How does a small protein hold on to a surface where oily side chains lie among charged ones? That was the problem posed by this largely helical site on a PIN domain-containing protein from Algoriphagus. Covering hydrophobic groups is generally favorable, but a charge taken out of water needs a partner.

The target's sequence was: MKPVLIDTSVWIEFLKGNPDYFPPMIALMEDGEIFSLELIFAELLQGVKTTRELNLITDFYRQLRILDQPGLIFESGNFSRKTGLINRGIGLIDAVIIYTAEKFDLQIWTLDKKVISFLGDRRVYQP

The starting design, a 69-residue minibinder, was: SLEAMAEGAERNLKLFTIQYAYIVEIINDGDPDSDEVQQARIKAELIGKAVKRFRQRYIDLLEMIAANN

In silico complex, binder last:
């Protein structure tokens, strides 16, 4: 099975304990390979309200495998330009997520309908 | 490789242990009758089972590595 890049929207639901996301995330961690990006966890940190949330997100970030590499964000900006992602309402963070999934041949687990529509079934992880 | 599989199992065990500790804090600090604590108990059961499975997987992988050396 292809590795899965989990975006901010899914991380939020998992961390809230949403029963539609919590068991499938556990199963994915057991059977598959998950990756993240620094920007995804930075976006999560912007929304943190409590010290408990801060500690959890920080501990997760330190344990997860990240795919960040020099130039990835720059290349993602050019990818966004070539594919017109801004005209589709897809911002830079999501462009980095999409580009990273293309570059490393990953699936993306996301709730963002604009991103799902752009990716098609081939790259959308469906638990 | 067995070593890479053991590293992955250890990482997942650490992730589940971190999540478990967080959920236990919610249970211990919260109102026992609240929806939040009731949901946290359900999550603790799921995570607890996962921790046991990954601990055993990690132990099994370490034993296989030792047997191959």
């Amino acid at each position: 099975m292809k590795p899965v890049l989990i975006d901010t929207s899914v991380w939020i639901e998992f961390l809230k304990g949403n029963p539609d996301y919590f068991p499938p995330m556990i199963a994915l961690m057991e059977d598959g390979e998950i990756f993240s990006l620094e920007l995804i966890f930075a976006e999560l940190l912007q929304g943190v309200k409590t010290t408990r949330e801060l500690n959890l997100i920080t501990d997760f970030y330190r344990q997860l495998r990240i795919l960040d590499q020099p130039g990835l964000i720059f290349e993602s900006g050019n990818f966004s330009r070539k594919t017109g992602l801004i005209n589709r309402g897809i911002g830079l963070i999501d462009a980095v997520i999409i580009y990273t999934a293309e570059k490393f041949d990953l699936q993306i687990w996301t709730l963002d309908k604009k991103v799902i529509s752009f990716l098609g079934d081939r790259r959308v992880y469906q638990p | 490789s067995l070593e890479a599989m053991a590293e992955g199992a250890e990482r997942n065990l650490k992730l589940f242990t971190i999540q478990y500790a967080y959920i236990v804090e919610i249970i211990n600090d919260g109102d026992p009758d609240s929806d939040e604590v009731q949901q946290a108990r359900i999550k603790a059961e799921l995570i607890g089972k996962a921790v046991k499975r990954f601990r055993q997987r990690y132990i099994d992988l370490l034993e296989m590595i030792a047997a191959n050396n």

All structures and binding outcomes here were predicted by computation, and none came from an assay. Each round made one mutation in the template, meaning the best design so far.

## Round 1: Ile18

We began with phenylalanine in place of Ile18, which sat in the binder's first helix against the target's Asp59 and Phe60. With the template as the baseline, predicted affinity stayed about level. The ring kept Asp59 and exchanged Phe60 for Gln63, perhaps an even trade, and isoleucine remained.

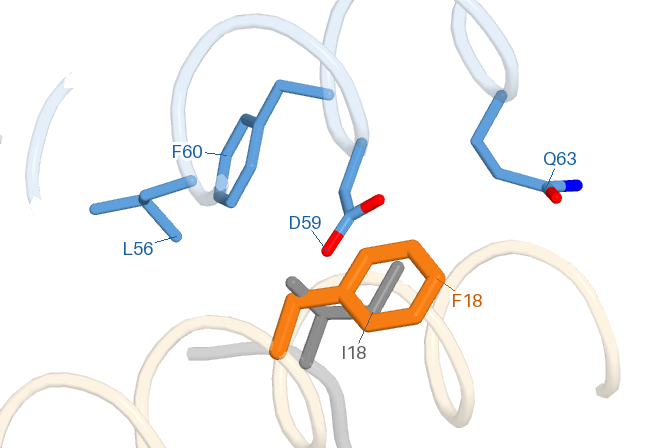
Phenylalanine (orange) in place of Ile18 (gray), with target residues Asp59, Phe60 and Gln63 in blue. In every panel, a dashed line is a polar contact in that particular model; only those that persist from model to model count as bonds in the text.

## Round 2: Phe54

In the binder's second helix, alanine went in place of Phe54, which had rested on the target's Glu30. The prediction placed this variant far above the template. Alanine made no lasting target contact, so the gain may have come from clearing a bulky ring away from a charged group. This became the template.

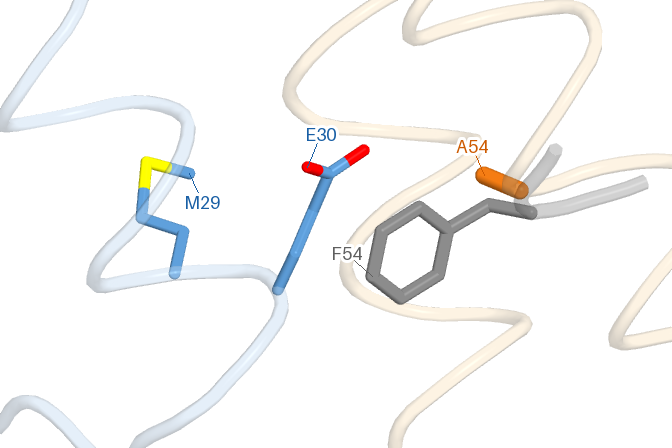
Alanine in place of Phe54, near target Met29 and Glu30.

## Round 3: Leu15

Next came tyrosine in place of the binder's Leu15, a first-helix residue nestled among target Met29, Phe60, Gln63 and Leu64. The modelled interaction lost much of its strength against the template. Tyrosine gave up Phe60 and hydrogen-bonded to the Gln63 backbone, while binder Arg11 lost its own bond there. The larger, more polar side chain probably fitted this hydrophobic patch poorly.

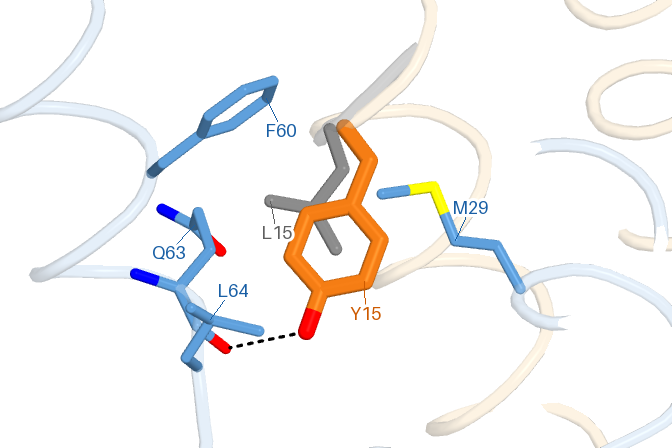
Tyrosine in place of Leu15, among target Met29, Phe60, Gln63 and Leu64.

## Round 4: Ile18

Valine in place of Ile18 shortened the binder side chain lying against target Asp59 and Phe60. It left the predicted hold looser than the template's. Both contacts survived, though with one carbon fewer, valine may have filled the space less well.

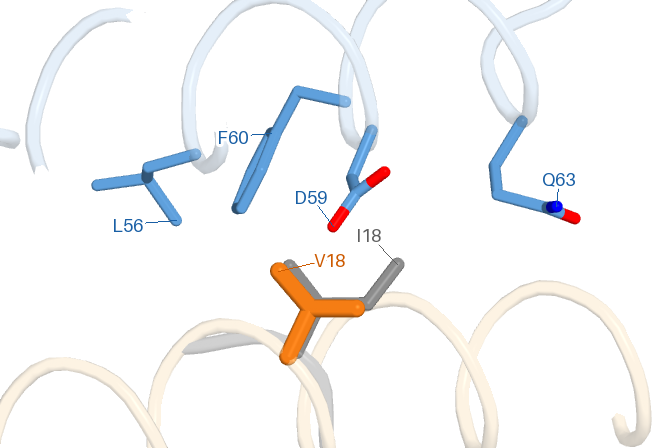
Valine in place of Ile18, beside target Asp59 and Phe60.

## Round 5: Arg53

Lysine went in place of Arg53, which formed a salt bridge from the binder's second helix to target Glu30. The computed outcome was a loss relative to the template. Lysine still made the bridge, so charge alone seemed insufficient. Arginine's flat tip can offer a carboxylate paired hydrogen bonds, which may explain the difference.

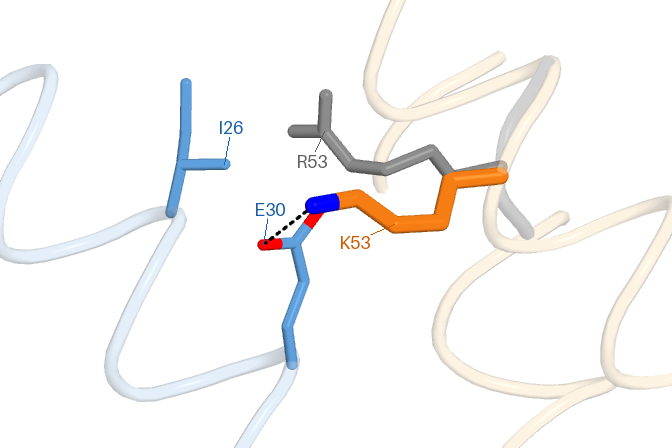
Lysine in place of Arg53, with target Ile26 and Glu30.

## Round 6: Lys43

On the same helix, tyrosine went in place of Lys43, a neighbor of target Gly17 and Phe22. Predicted affinity stayed near the template's baseline. Tyrosine kept both, reached target Pro23 and hydrogen-bonded to the Gly17 backbone. Losses elsewhere, including binder Leu15's contact with target Met29, may have offset this, and lysine was retained.

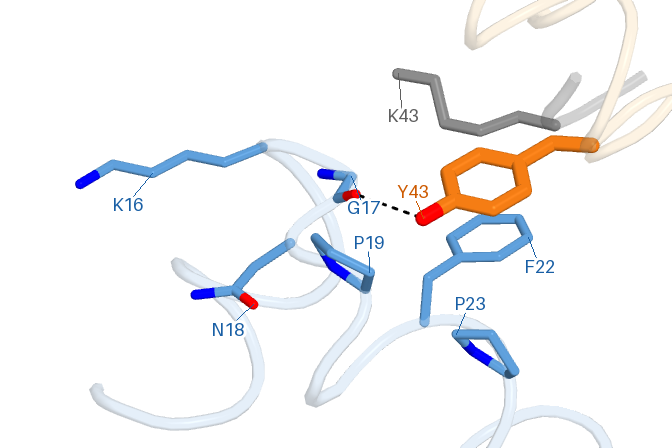
Tyrosine in place of Lys43, near target Gly17, Phe22 and Pro23.

## Round 7: Ile18

Methionine in place of the binder's Ile18 put a flexible chain where a branched one had met target Asp59 and Phe60. The calculation placed it below the template. Methionine touched Asp59 and Gln63, just as phenylalanine had without penalty, so those contacts alone did not explain the drop.

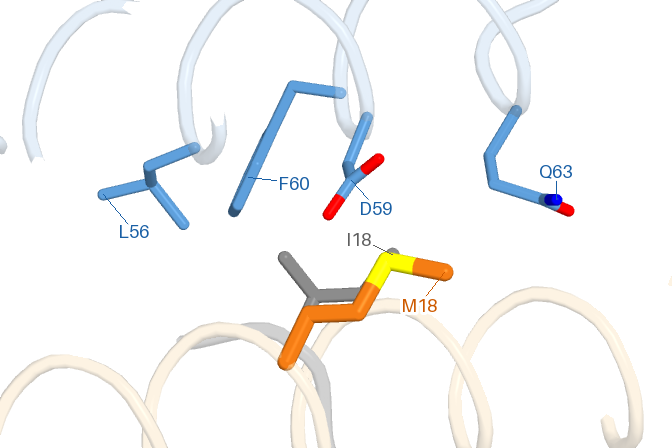
Methionine in place of Ile18, with target Asp59, Phe60 and Gln63.

## Round 8: Gln19

Then came phenylalanine in place of Gln19, which pointed from the binder's first helix into target Phe14, Phe22 and Phe60. The modelled interaction kept roughly the template's strength. The ring retained those partners and added the target's Leu15 and Leu56, but binder Ile23 lost target Phe22, possibly cancelling the benefit. Glutamine stayed.

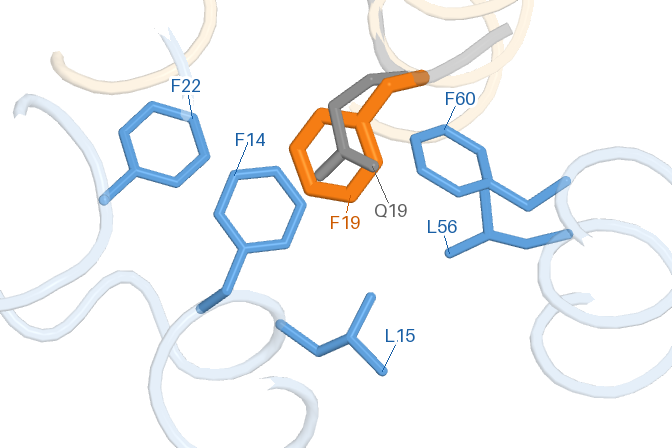
Phenylalanine in place of Gln19, among target Phe14, Leu15, Phe22, Leu56 and Phe60.

## Round 9: Glu25

Aspartate went in place of the binder's Glu25, a first-helix residue salt-bridged to target Arg52. The predicted hold was left much as it was, and the template stood. The shorter acid only grazed Arg52, suggesting that this bridge contributed little.

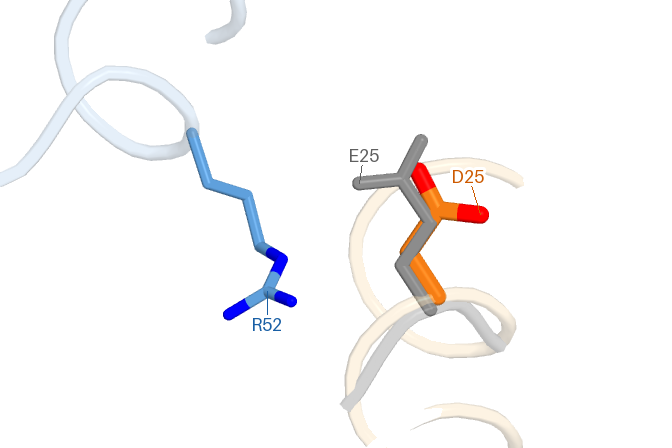
Aspartate in place of Glu25, near target Arg52.

## Round 10: Arg53

We returned to the binder's salt bridge with target Glu30, with tyrosine in place of Arg53. The expected outcome for engagement was a large loss against the template. The binder could not be positioned reliably, so no new contacts could be read. Losing the charge that paired with Glu30 was a plausible cause.

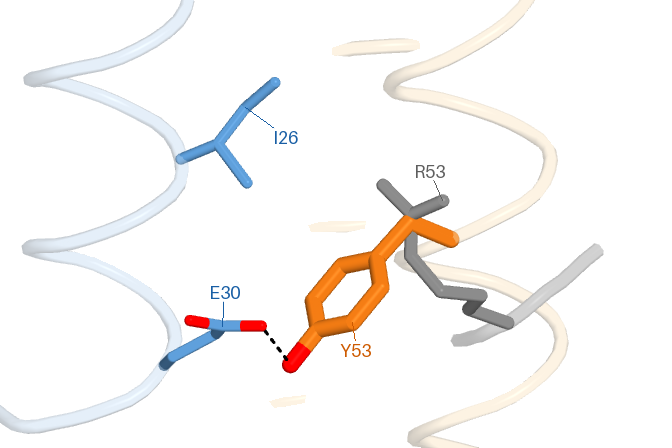
Tyrosine in place of Arg53, with target Ile26 and Glu30.

## Round 11: Ile18

Lysine in place of the binder's Ile18 brought a positive charge to the position touching target Asp59 and Phe60. It lowered predicted affinity from the template's baseline. Lysine formed a salt bridge with Asp59 but left Phe60, and the ion pair apparently could not replace a well-fitted hydrophobic side chain.

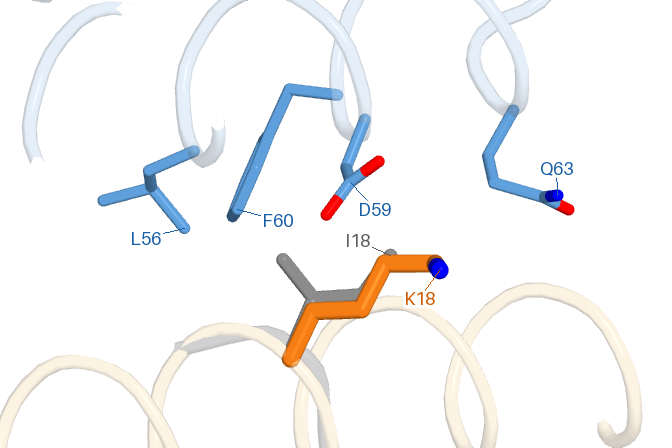
Lysine in place of Ile18, beside target Asp59 and Phe60.

## Round 12: Phe16

Asparagine went in place of Phe16, whose ring extended from the binder's first helix across target Ile26, Met29 and Glu30. The prediction ranked it below the template. Asparagine kept only Met29, bonding to its backbone, while binder Asn12 shifted its hydrogen bonding from there to target Glu30 and Gly32. A polar amide was probably poor cover for this partly oily surface.

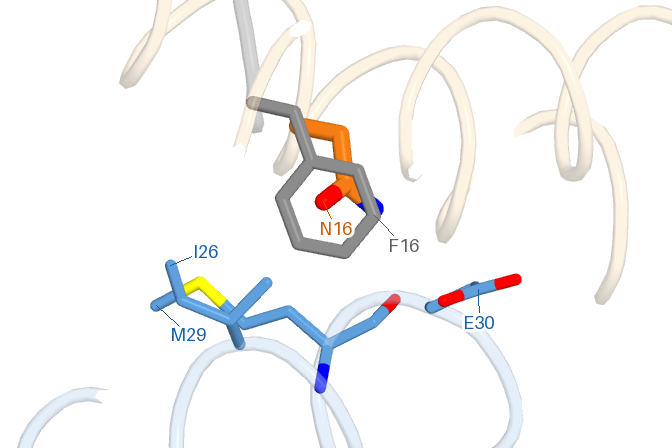
Asparagine in place of Phe16, near target Ile26, Met29 and Glu30.

## Round 13: Phe16

Tryptophan in place of Phe16 enlarged the binder's ring over target Ile26, Met29 and Glu30. The modelled interaction was far weaker than the template's. Tryptophan lost Glu30, and binder Gln19, Ile23 and Ile47 each lost a target contact, as though the extra bulk had propped the surfaces apart.

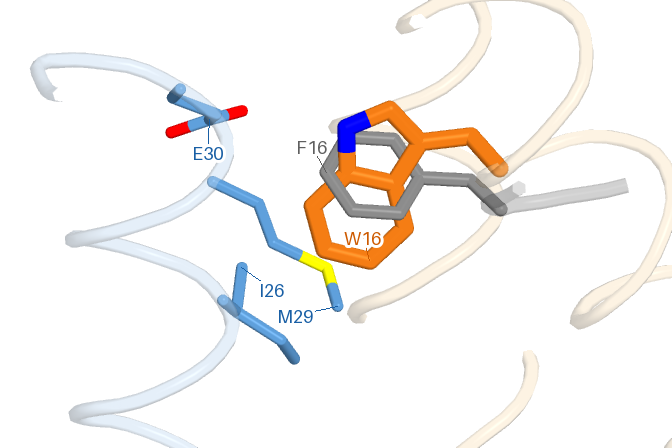
Tryptophan in place of Phe16, near target Ile26, Met29 and Glu30.

## Round 14: Glu25

Arginine in place of the binder's Glu25 reversed the charge paired with target Arg52. This left the computed hold about as it was, so glutamate stayed. Arginine still touched Arg52 without a salt bridge, again suggesting that the bridge was dispensable, perhaps because binder Asp29 also paired with Arg52.

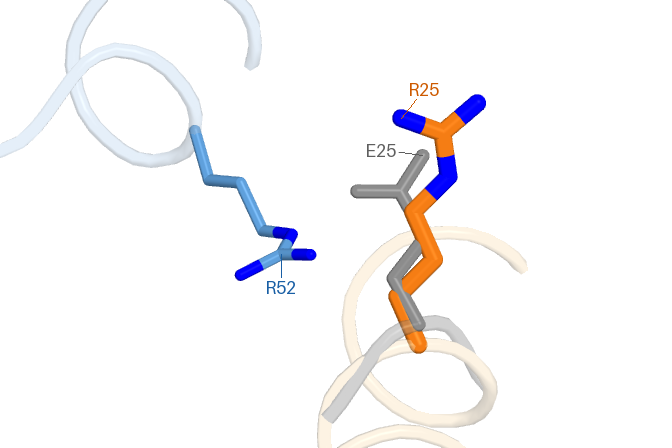
Arginine in place of Glu25, beside target Arg52.

## Round 15: Arg11

Methionine went in place of Arg11, a first-helix binder residue that hydrogen-bonded to the backbone of target Gln63 and lay against the like-charged Arg65. The predicted outcome was essentially no change, and the template stood. Methionine touched target Gln63, Leu64 and Arg65, and relief of repulsion may have balanced the lost bond.

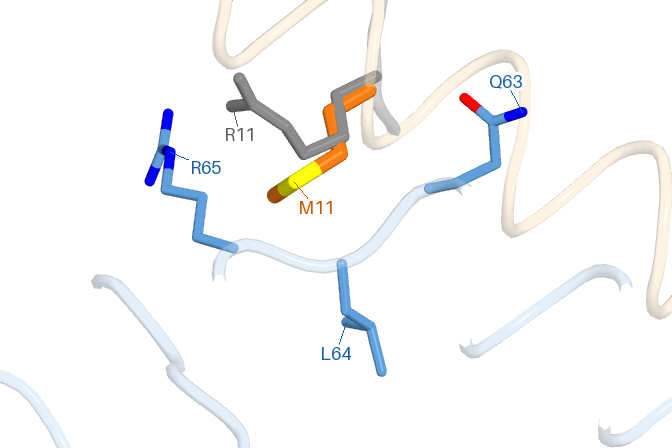
Methionine in place of Arg11, with target Gln63, Leu64 and Arg65.

## Round 16: Phe16

Valine in place of the binder's Phe16 put a small branched group where the ring had met target Ile26, Met29 and Glu30. It raised predicted affinity above the template's baseline. Valine kept Met29 and Glu30, while binder Asn12 gained a hydrogen bond to the backbone of target Gly32 without surrendering its bond to Met29. Taken with asparagine and tryptophan, this suggested a preference for something both compact and nonpolar. The variant became the template.

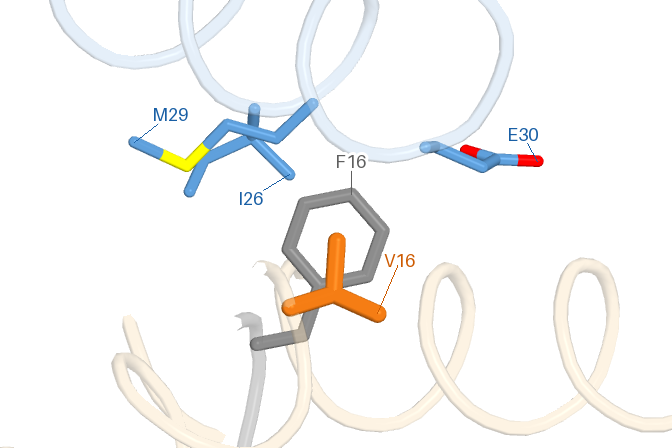
Valine in place of Phe16, near target Ile26, Met29 and Glu30.

## Round 17: Arg57

Alanine went in place of Arg57, which reached from the binder's second helix to form salt bridges with target Glu30 and Asp31 and a hydrogen bond to the Glu30 backbone. The calculation placed it about level with the template, so arginine stayed. Alanine had no persistent target contact, while binder Arg11 and Leu15 regained contact with target Gln63. Either that compensated, or the bridges had been worth little.

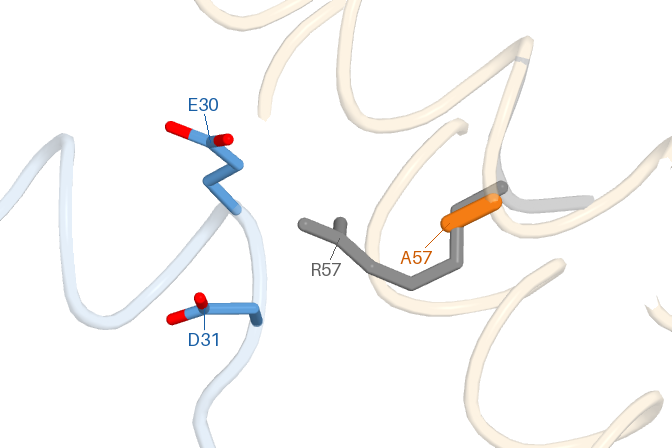
Alanine in place of Arg57, near target Glu30 and Asp31.

## What the predictions favored

The best design carried alanine in place of Phe54 and valine in place of Phe16. Its interface was modelled with confidence, and its predicted binding was far better than the starting design's.

Its sequence was: SLEAMAEGAERNLKLVTIQYAYIVEIINDGDPDSDEVQQARIKAELIGKAVKRARQRYIDLLEMIAANN

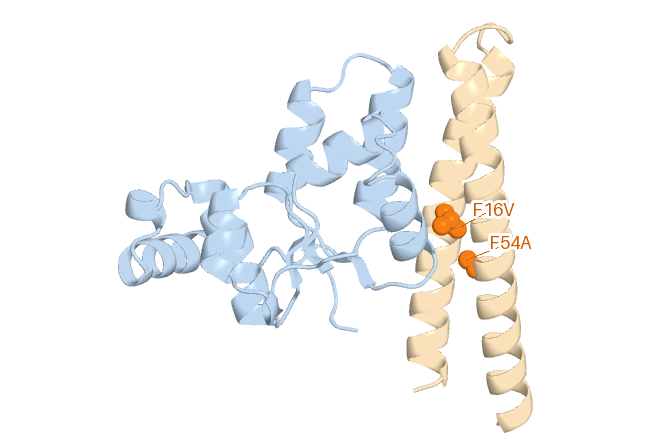
The final complex, with the target pale blue, the binder pale orange and the mutated side chains, Val16 and Ala54, as orange spheres.

So what did this target want? Along the binder's first helix, the predictions favored closely fitted hydrophobic side chains: leucine at 15 against target Met29, Phe60 and Leu64, valine at 16 against Met29 and Glu30, and isoleucine at 18 against Asp59 and Phe60, with phenylalanine tolerated there. On the second helix, they favored arginine at 53 to pair with target Glu30, and a small residue beside it at 54. Binder positions 11, 19, 25, 43 and 57 accepted the mutations tried, even when contacts came or went.

The predictions argued against aromatic bulk at binder positions 15, 16, 53 and 54, a polar amide at 16, valine, methionine or lysine at 18, and even lysine at 53. They favored a snug hydrophobic fit and one well-placed arginine over simply adding contacts.